# Minibinder variants against the Mth938 domain-containing protein

Target, Mth938 domain-containing protein: MASPKIASLSWGQMKVQGSTLTYKDCKVWPGGSRAWDWRETGTEHSPGVQPADVKEVAEKGVQTLVIGRGMSEALKVPPSTVEYLEKQGIDVRVLQTEQAVKEYNALVAQGVRVGGVFHSTC

Starting binder: FEELKRKLLKNAKSEDVRRRLEEVFARFEGWMEARDRGENDPEELAGYFSLEDGHEMFRLIREVAKDNGWSYEELIIEWDDLQDQ

Predicted complex (target, then binder):
């Protein structure tokens, strides 16, 4: 299954190819996407993205996982989450969300099995 | 949100900063109202509050925070949490 492109990004709104939903926070993987509900894992801006937030995407067999940490970079990504992914052989890209979307879509265009988790407000 | 907006406007030390904040806050409020009415078209919502408006708003908030010795990071986290209210 190919990784879907992120079709649009605006403040607090993301659309993903193949989905009729609009997401504020989203998970994306080869063949799918869904809302990223921080309540499922107890995630807050600090200490930030937990291994549990990225586990579902990582398990889809991605080569690279892109993390969009917010438009103002308010969402922290602790080293433990990066290490969790790297120990599985996954290349991790942590970026401001506009840059994260550009990087993610570039990887899609290259045919990389890329996944991501994105926060589209602060 | 209204409380945080009033705090930032009251403590903007430059009239130019205060005026610019008022303008960008008005656009953000328009975005929130459109979203709350059920608008889900990204192009329509971006017409109320663009990504460029966001960059300007947070640049100005950072300036007010610096001038008053406040933590910018704590303000933007509070801002983000209030948007989900």
């Amino acid at each position: 299954m190919a990784s879907p492109k992120i079709a649009s990004l605006s403040w607090g709104q993301m659309k993903v190819q193949g989905s009729t939903l609009t997401y504020k926070d989203c998970k994306v993987w080869p063949g799918g996407s869904r809302a990223w509900d921080w309540r499922e894992t107890g995630t807050e801006h600090s200490p930030g993205v937990q291994p549990a937030d990225v586990k579902e995407v990582a398990e889809k067999g991605v080569q690279t996982l892109v993390i969009g940490r917010g438009m103002s970079e308010a969402l922290k990504v602790p080293p433990s989450t990066v290490e969790y992914l790297e120990k599985q052989g996954i290349d991790v890209r942590v970026l401001q969300t506009e840059q994260a979307v550009k990087e993610y879509n570039a990887l899609v265009a290259q045919g990389v099995r890329v996944g991501g988790v994105f926060h589209s407000t602060c | 949100f209204e409380e945080l907006k009033r705090k930032l406007l009251k403590n903007a030390k430059s009239e130019d900063v205060r005026r610019r904040l008022e303008e960008v806050f008005a656009r953000f409020e328009g975005w929130m109202e459109a979203r709350d009415r059920g608008e889900n078209d990204p192009e329509e919502l971006a017409g109320y509050f663009s990504l460029e408006d966001g960059h300007e708003m947070f640049r100005l908030i950072r300036e007010v925070a610096k001038d008053n010795g406040w933590s910018y990071e704590e303000l933007i986290i509070e801002w983000d949490d209030l948007q989900d209210q």

All structures and changes in binding described here came from computation rather than experiment.

## Binder helix 5 near target His45 and Ser72

Round 1 combined L45V, I77V, D80Y and D81K. Binder Leu45 had rested against target Gln13, while Ile77 and, marginally, Asp81 met target His45. Binder Asp80 had hydrogen-bonded to target His45, His119, Thr121 and the Cys122 backbone. Predicted affinity decreased, so the starting design remained the incumbent. Both valines kept their partners and Lys81 had none, but Tyr80 traded the aspartate's hydrogen bonds for a bond to target Lys24. That loss was a plausible cause, although no mutation was isolated.

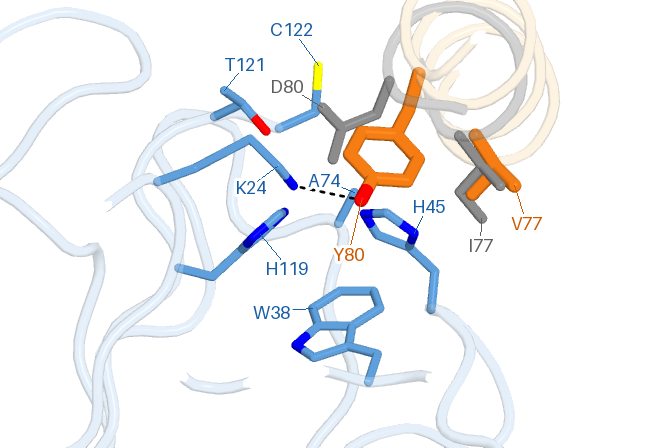
D80Y and I77V, with old side chains in gray, new ones in orange, and target residues including Lys24, His45 and His119 in blue. Only one of the repeated predictions is pictured each time, with dashes for its possible hydrogen bonds; the text follows the consensus of the predictions, so the two can differ.

Round 2 tried I76Y, where the binder's isoleucine lay against target Ser72 and Ala74. Predicted binding was weaker. Tyrosine reached the same residues, but contacts shifted around target Trp11 and Thr121, suggesting that the larger ring disturbed the fit.

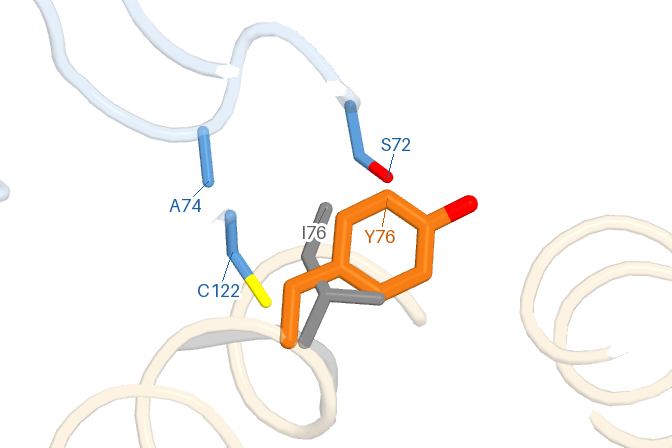
I76Y beside target Ser72, Ala74 and Cys122.

## The target surface around Ser10 and Gln13

In round 3, L51W replaced a binder leucine nestled among target Ser10, Met71 and Glu98. Predicted affinity decreased sharply. The variant could not be placed reliably on the target, so its contacts were unknown; the indole may have been too large for the site.

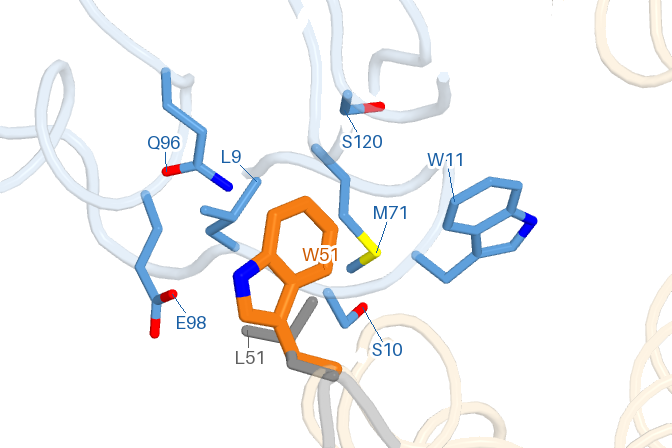
L51W with target Ser10, Trp11, Met71 and Glu98.

Round 4 introduced P42H at a binder proline that touched target Lys15. Predicted binding was essentially unchanged, and proline stayed. Histidine hydrogen-bonded to target Ser8 and Ser10 and touched Leu9, perhaps only making up for what the proline had provided.

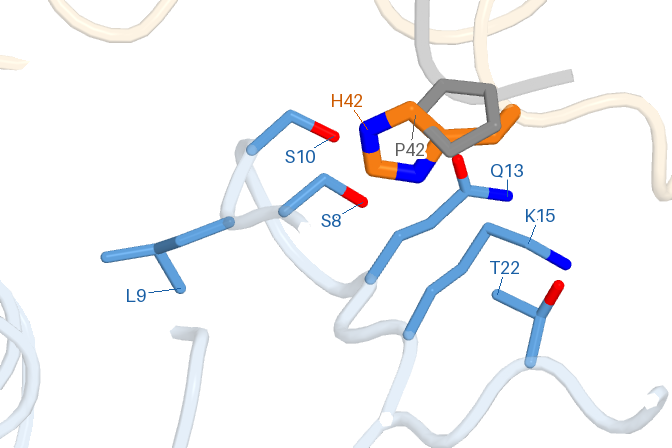
P42H near target Ser8, Leu9, Ser10 and Lys15.

The mutation in round 5 was L45M, at the binder leucine adjoining target Gln13. Predicted affinity increased, and this variant became the incumbent. Methionine had the same partner, so the contacts did not explain the gain, though its flexible, unbranched chain may have fitted more closely.

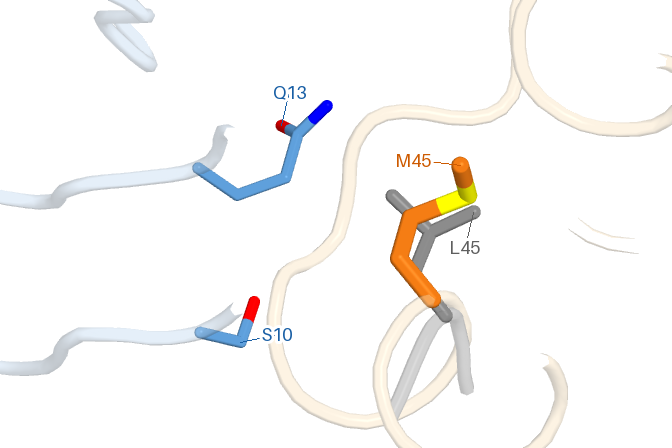
L45M next to target Ser10 and Gln13.

## The target's C-terminus, Trp11 and Lys24

Round 6 tested D80R on the binder aspartate bonded to target His45, His119, Thr121 and Cys122. The result was weaker predicted binding. Arginine still touched His45 and Cys122 but made none of those hydrogen bonds, and neighboring helix 5 residues lost contacts. A long, positive side chain probably suited this polar site poorly.

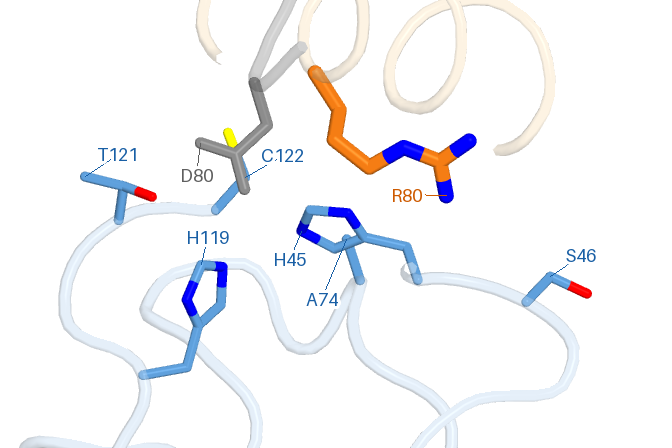
D80R among target His45, His119, Thr121 and Cys122.

Binder Phe58, which leaned on target Trp11 and Cys122, was changed by F58W in round 7. Predicted affinity decreased. Tryptophan kept both partners and added target Ser72, while binder Gln83 lost touch with target Thr121. The extra bulk may have nudged helix 5 out of position.

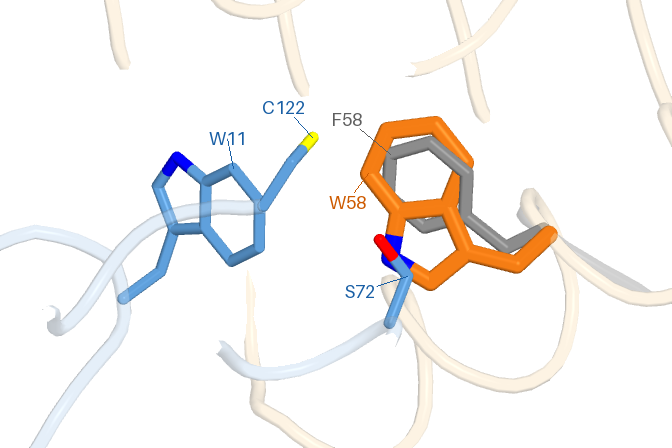
F58W with target Trp11, Ser72 and Cys122.

Round 8 made D80E, lengthening the binder side chain that bonded to target His45, His119, Thr121 and Cys122. Binding was predicted to be weaker. Glutamate preserved those hydrogen bonds, but binder Gln83 lost its bond to target Trp11 and its contact with Thr121. Accommodating the extra methylene likely displaced the end of the helix.

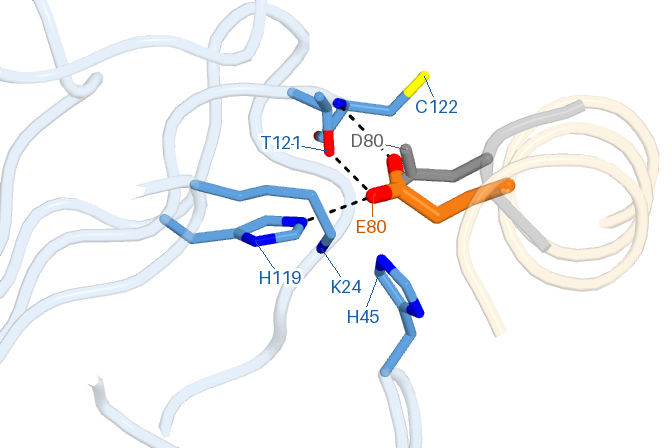
D80E near target His45, His119, Thr121 and Cys122.

In round 9, F58V replaced the binder ring lying against target Trp11 and Cys122. Predicted affinity increased greatly, and the new incumbent carried Val58 alongside Met45. Valine touched only target Ser72, but binder His55, Ile76 and Trp79 gained contacts with target Met71, Cys122 and Trp11, respectively. Binder Phe28 left Trp11, and Ile76 left target Ala74. In this background, the smaller residue may have let its neighbors settle more favorably.

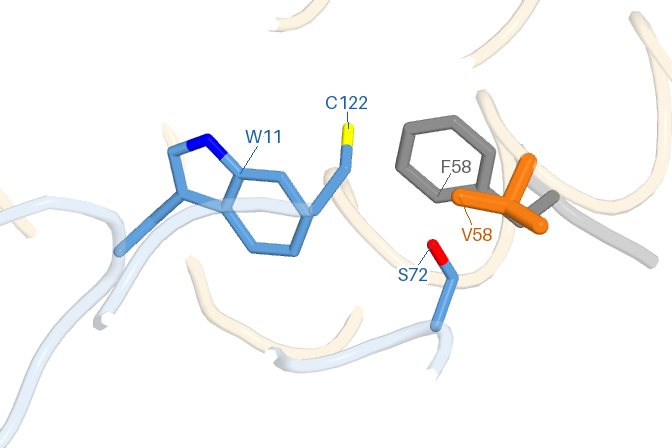
F58V beside target Trp11, Ser72 and Cys122.

Round 10 applied D84S to a binder aspartate that formed a salt bridge with target Lys24 and sat near target Asp25. Predicted binding hardly moved, and the incumbent stood. Serine only grazed Lys24; relief from the repulsion of Asp25 may have offset the lost attraction.

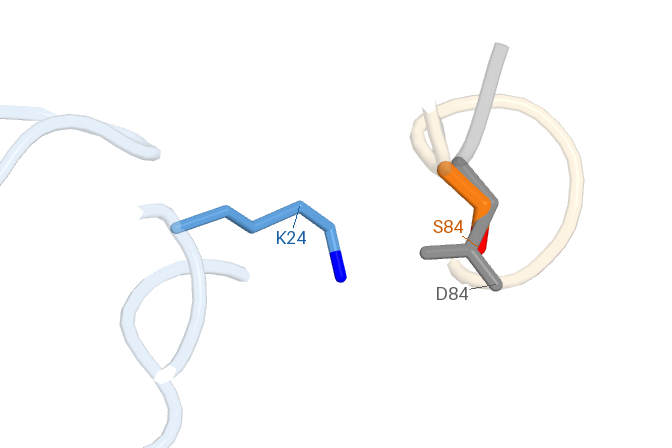
D84S and target Lys24.

## Around target Met71, Lys76 and Glu98

Round 11 brought L51N to the binder leucine that now contacted target Ser10, Trp11, Met71 and Glu98. Predicted affinity decreased. Asparagine stayed against Ser10 and Met71 and hydrogen-bonded to Glu98 and the Trp11 backbone. These bonds apparently did not repay the cost of stripping water from an amide and giving up leucine's nonpolar surface.

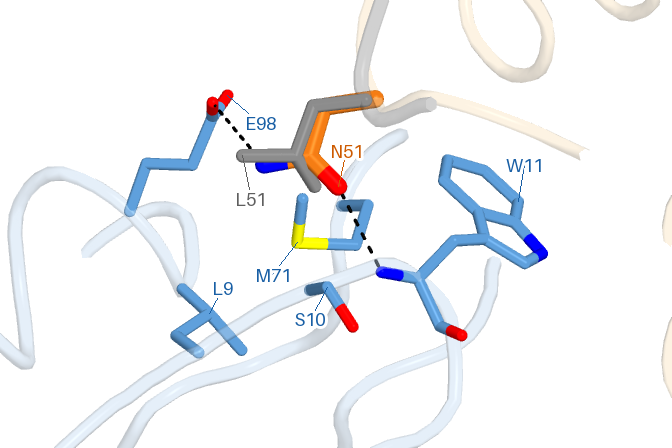
L51N among target Ser10, Trp11, Met71 and Glu98.

Round 12 combined N40Q, L51A, I77L and D80E. The backbone of binder Asn40 had bonded to target Thr22, Leu51 had filled the site by target Trp11 and Met71, Ile77 had met target His45, and Asp80 had held its polar network. Predicted binding was much weaker. Gln40 and Leu77 kept their contacts, but Ala51 scarcely reached the target, and binder Trp31 stopped resting against Trp11. Glu80 lost the His45 hydrogen bond and gained a salt bridge to target Lys24. Earlier rounds made positions 51 and 80 the likeliest causes, though their shares could not be separated.

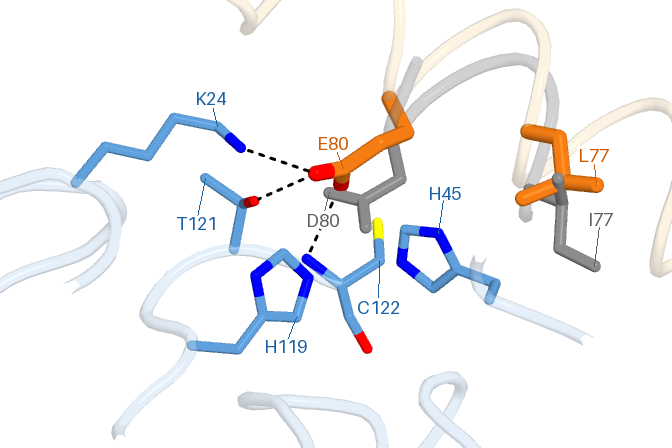
D80E and I77L with target Lys24, His45, His119, Thr121 and Cys122.

In round 13, E73Q neutralized a binder glutamate that was paired with target Lys76. Predicted affinity stayed about level, and the mutation was not kept. Glutamine made no lasting target contact, suggesting that the salt bridge had contributed little, as is common when water competes for the charges.

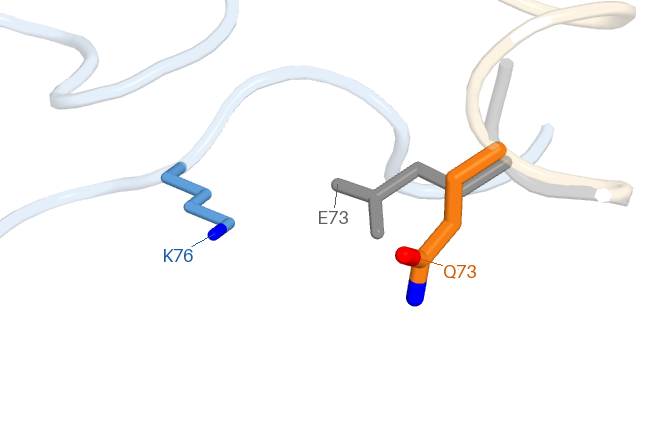
E73Q and target Lys76.

Round 14 tried H55L, where the binder's histidine touched target Met71 and hydrogen-bonded to Glu98. There was no clear change in predicted binding, so histidine remained. Leucine merely brushed target Trp11 and Met71, implying that the Glu98 bond was dispensable.

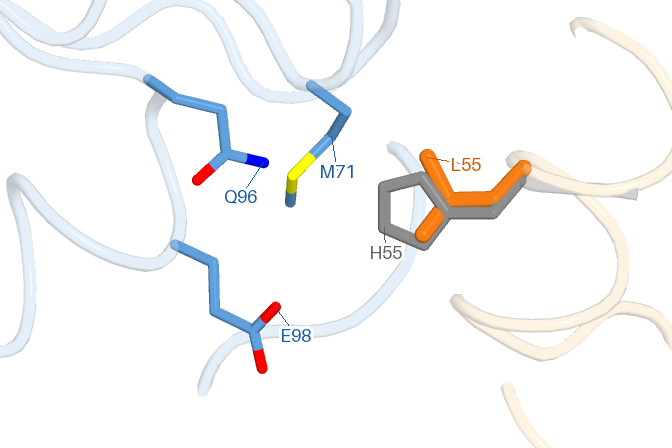
H55L near target Met71, Gln96 and Glu98.

## The target segment from Trp11 to Asp25

Round 15 combined F1M, E23R, A26E and V58F. Binder Phe1, Glu23 and Ala26 had no persistent target contacts, while Val58 touched target Ser72. Predicted binding was stronger, and all four mutations entered the incumbent. The restored Phe58 reached target Trp11, Met71, Ser72 and Cys122, while the other new residues stayed off the interface. The backbone of binder Glu39 bonded to target Gln13, and binder Asn40 now used its side chain to bond to target Thr22. Since valine had earlier outperformed phenylalanine, the other mutations may have altered how the helices presented the ring, but none could be credited individually.

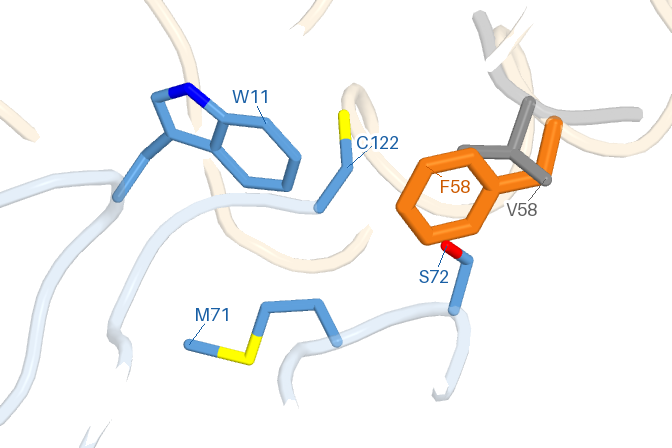
V58F with target Trp11, Met71, Ser72 and Cys122.

Round 16 made D84E at the binder aspartate that lay against target Lys24 in a salt bridge. Predicted affinity was much the same, and Asp84 was retained. Glutamate kept the bridge but sat near the like charge of target Asp25, consistent with a position where attraction and repulsion roughly balanced.

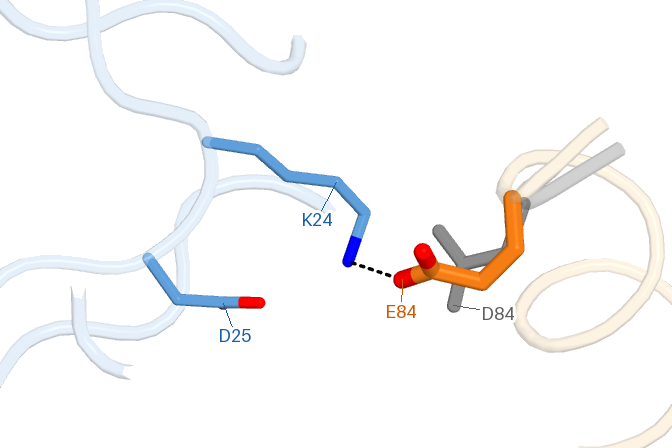
D84E beside target Lys24 and Asp25.

In round 17, M45D replaced the binder methionine resting on target Gln13. Predicted affinity decreased steeply, and the incumbent stood. Aspartate hydrogen-bonded to Gln13, but binder Glu39 and Asn40 lost their bonds to target Gln13 and Thr22. A short, charged side chain was probably costly to bury here and may have unsettled the neighboring binder loop.

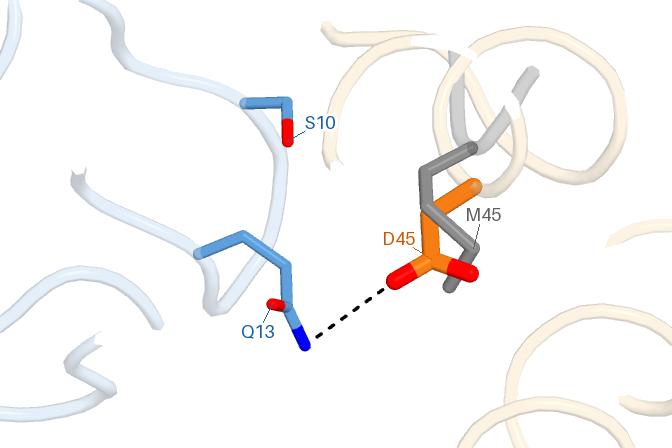
M45D next to target Ser10 and Gln13.

## The whole interface

The best design overall came from round 15: MEELKRKLLKNAKSEDVRRRLERVFERFEGWMEARDRGENDPEEMAGYFSLEDGHEMFRLIREVAKDNGWSYEELIIEWDDLQDQ

It differed from the start by F1M, E23R, A26E and L45M, with position 58 back at phenylalanine. Its predicted binding was far stronger than that of the starting design, and its interface was modelled with confidence.

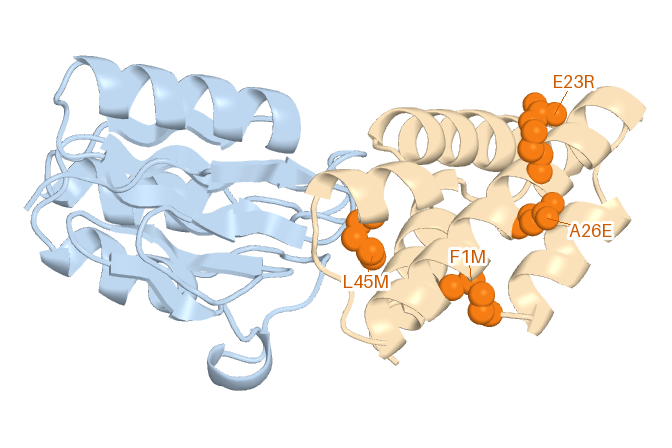
The final complex, with the target in pale blue, the binder in pale orange and side chains that differ from the start as orange spheres.

The predictions favored aspartate at binder position 80, where a short carboxylate bonded to target His45, His119, Thr121 and Cys122; even glutamate fell short. They favored a medium-sized nonpolar residue, leucine, at binder position 51 beside target Trp11 and Met71, and methionine at position 45 against target Gln13. Binder position 58 suited valine or phenylalanine, apparently depending on the surrounding sequence. Binder Trp31, Phe49 and Trp79 also gathered around target Trp11, though they were never varied, while positions 42, 55, 73 and 84 tolerated the substitutions tried.

The predictions disfavored larger aromatic rings at binder positions 51, 58 and 76, longer or positive side chains at 80, and short polar or charged replacements at 45 and 51, even when these formed new hydrogen bonds.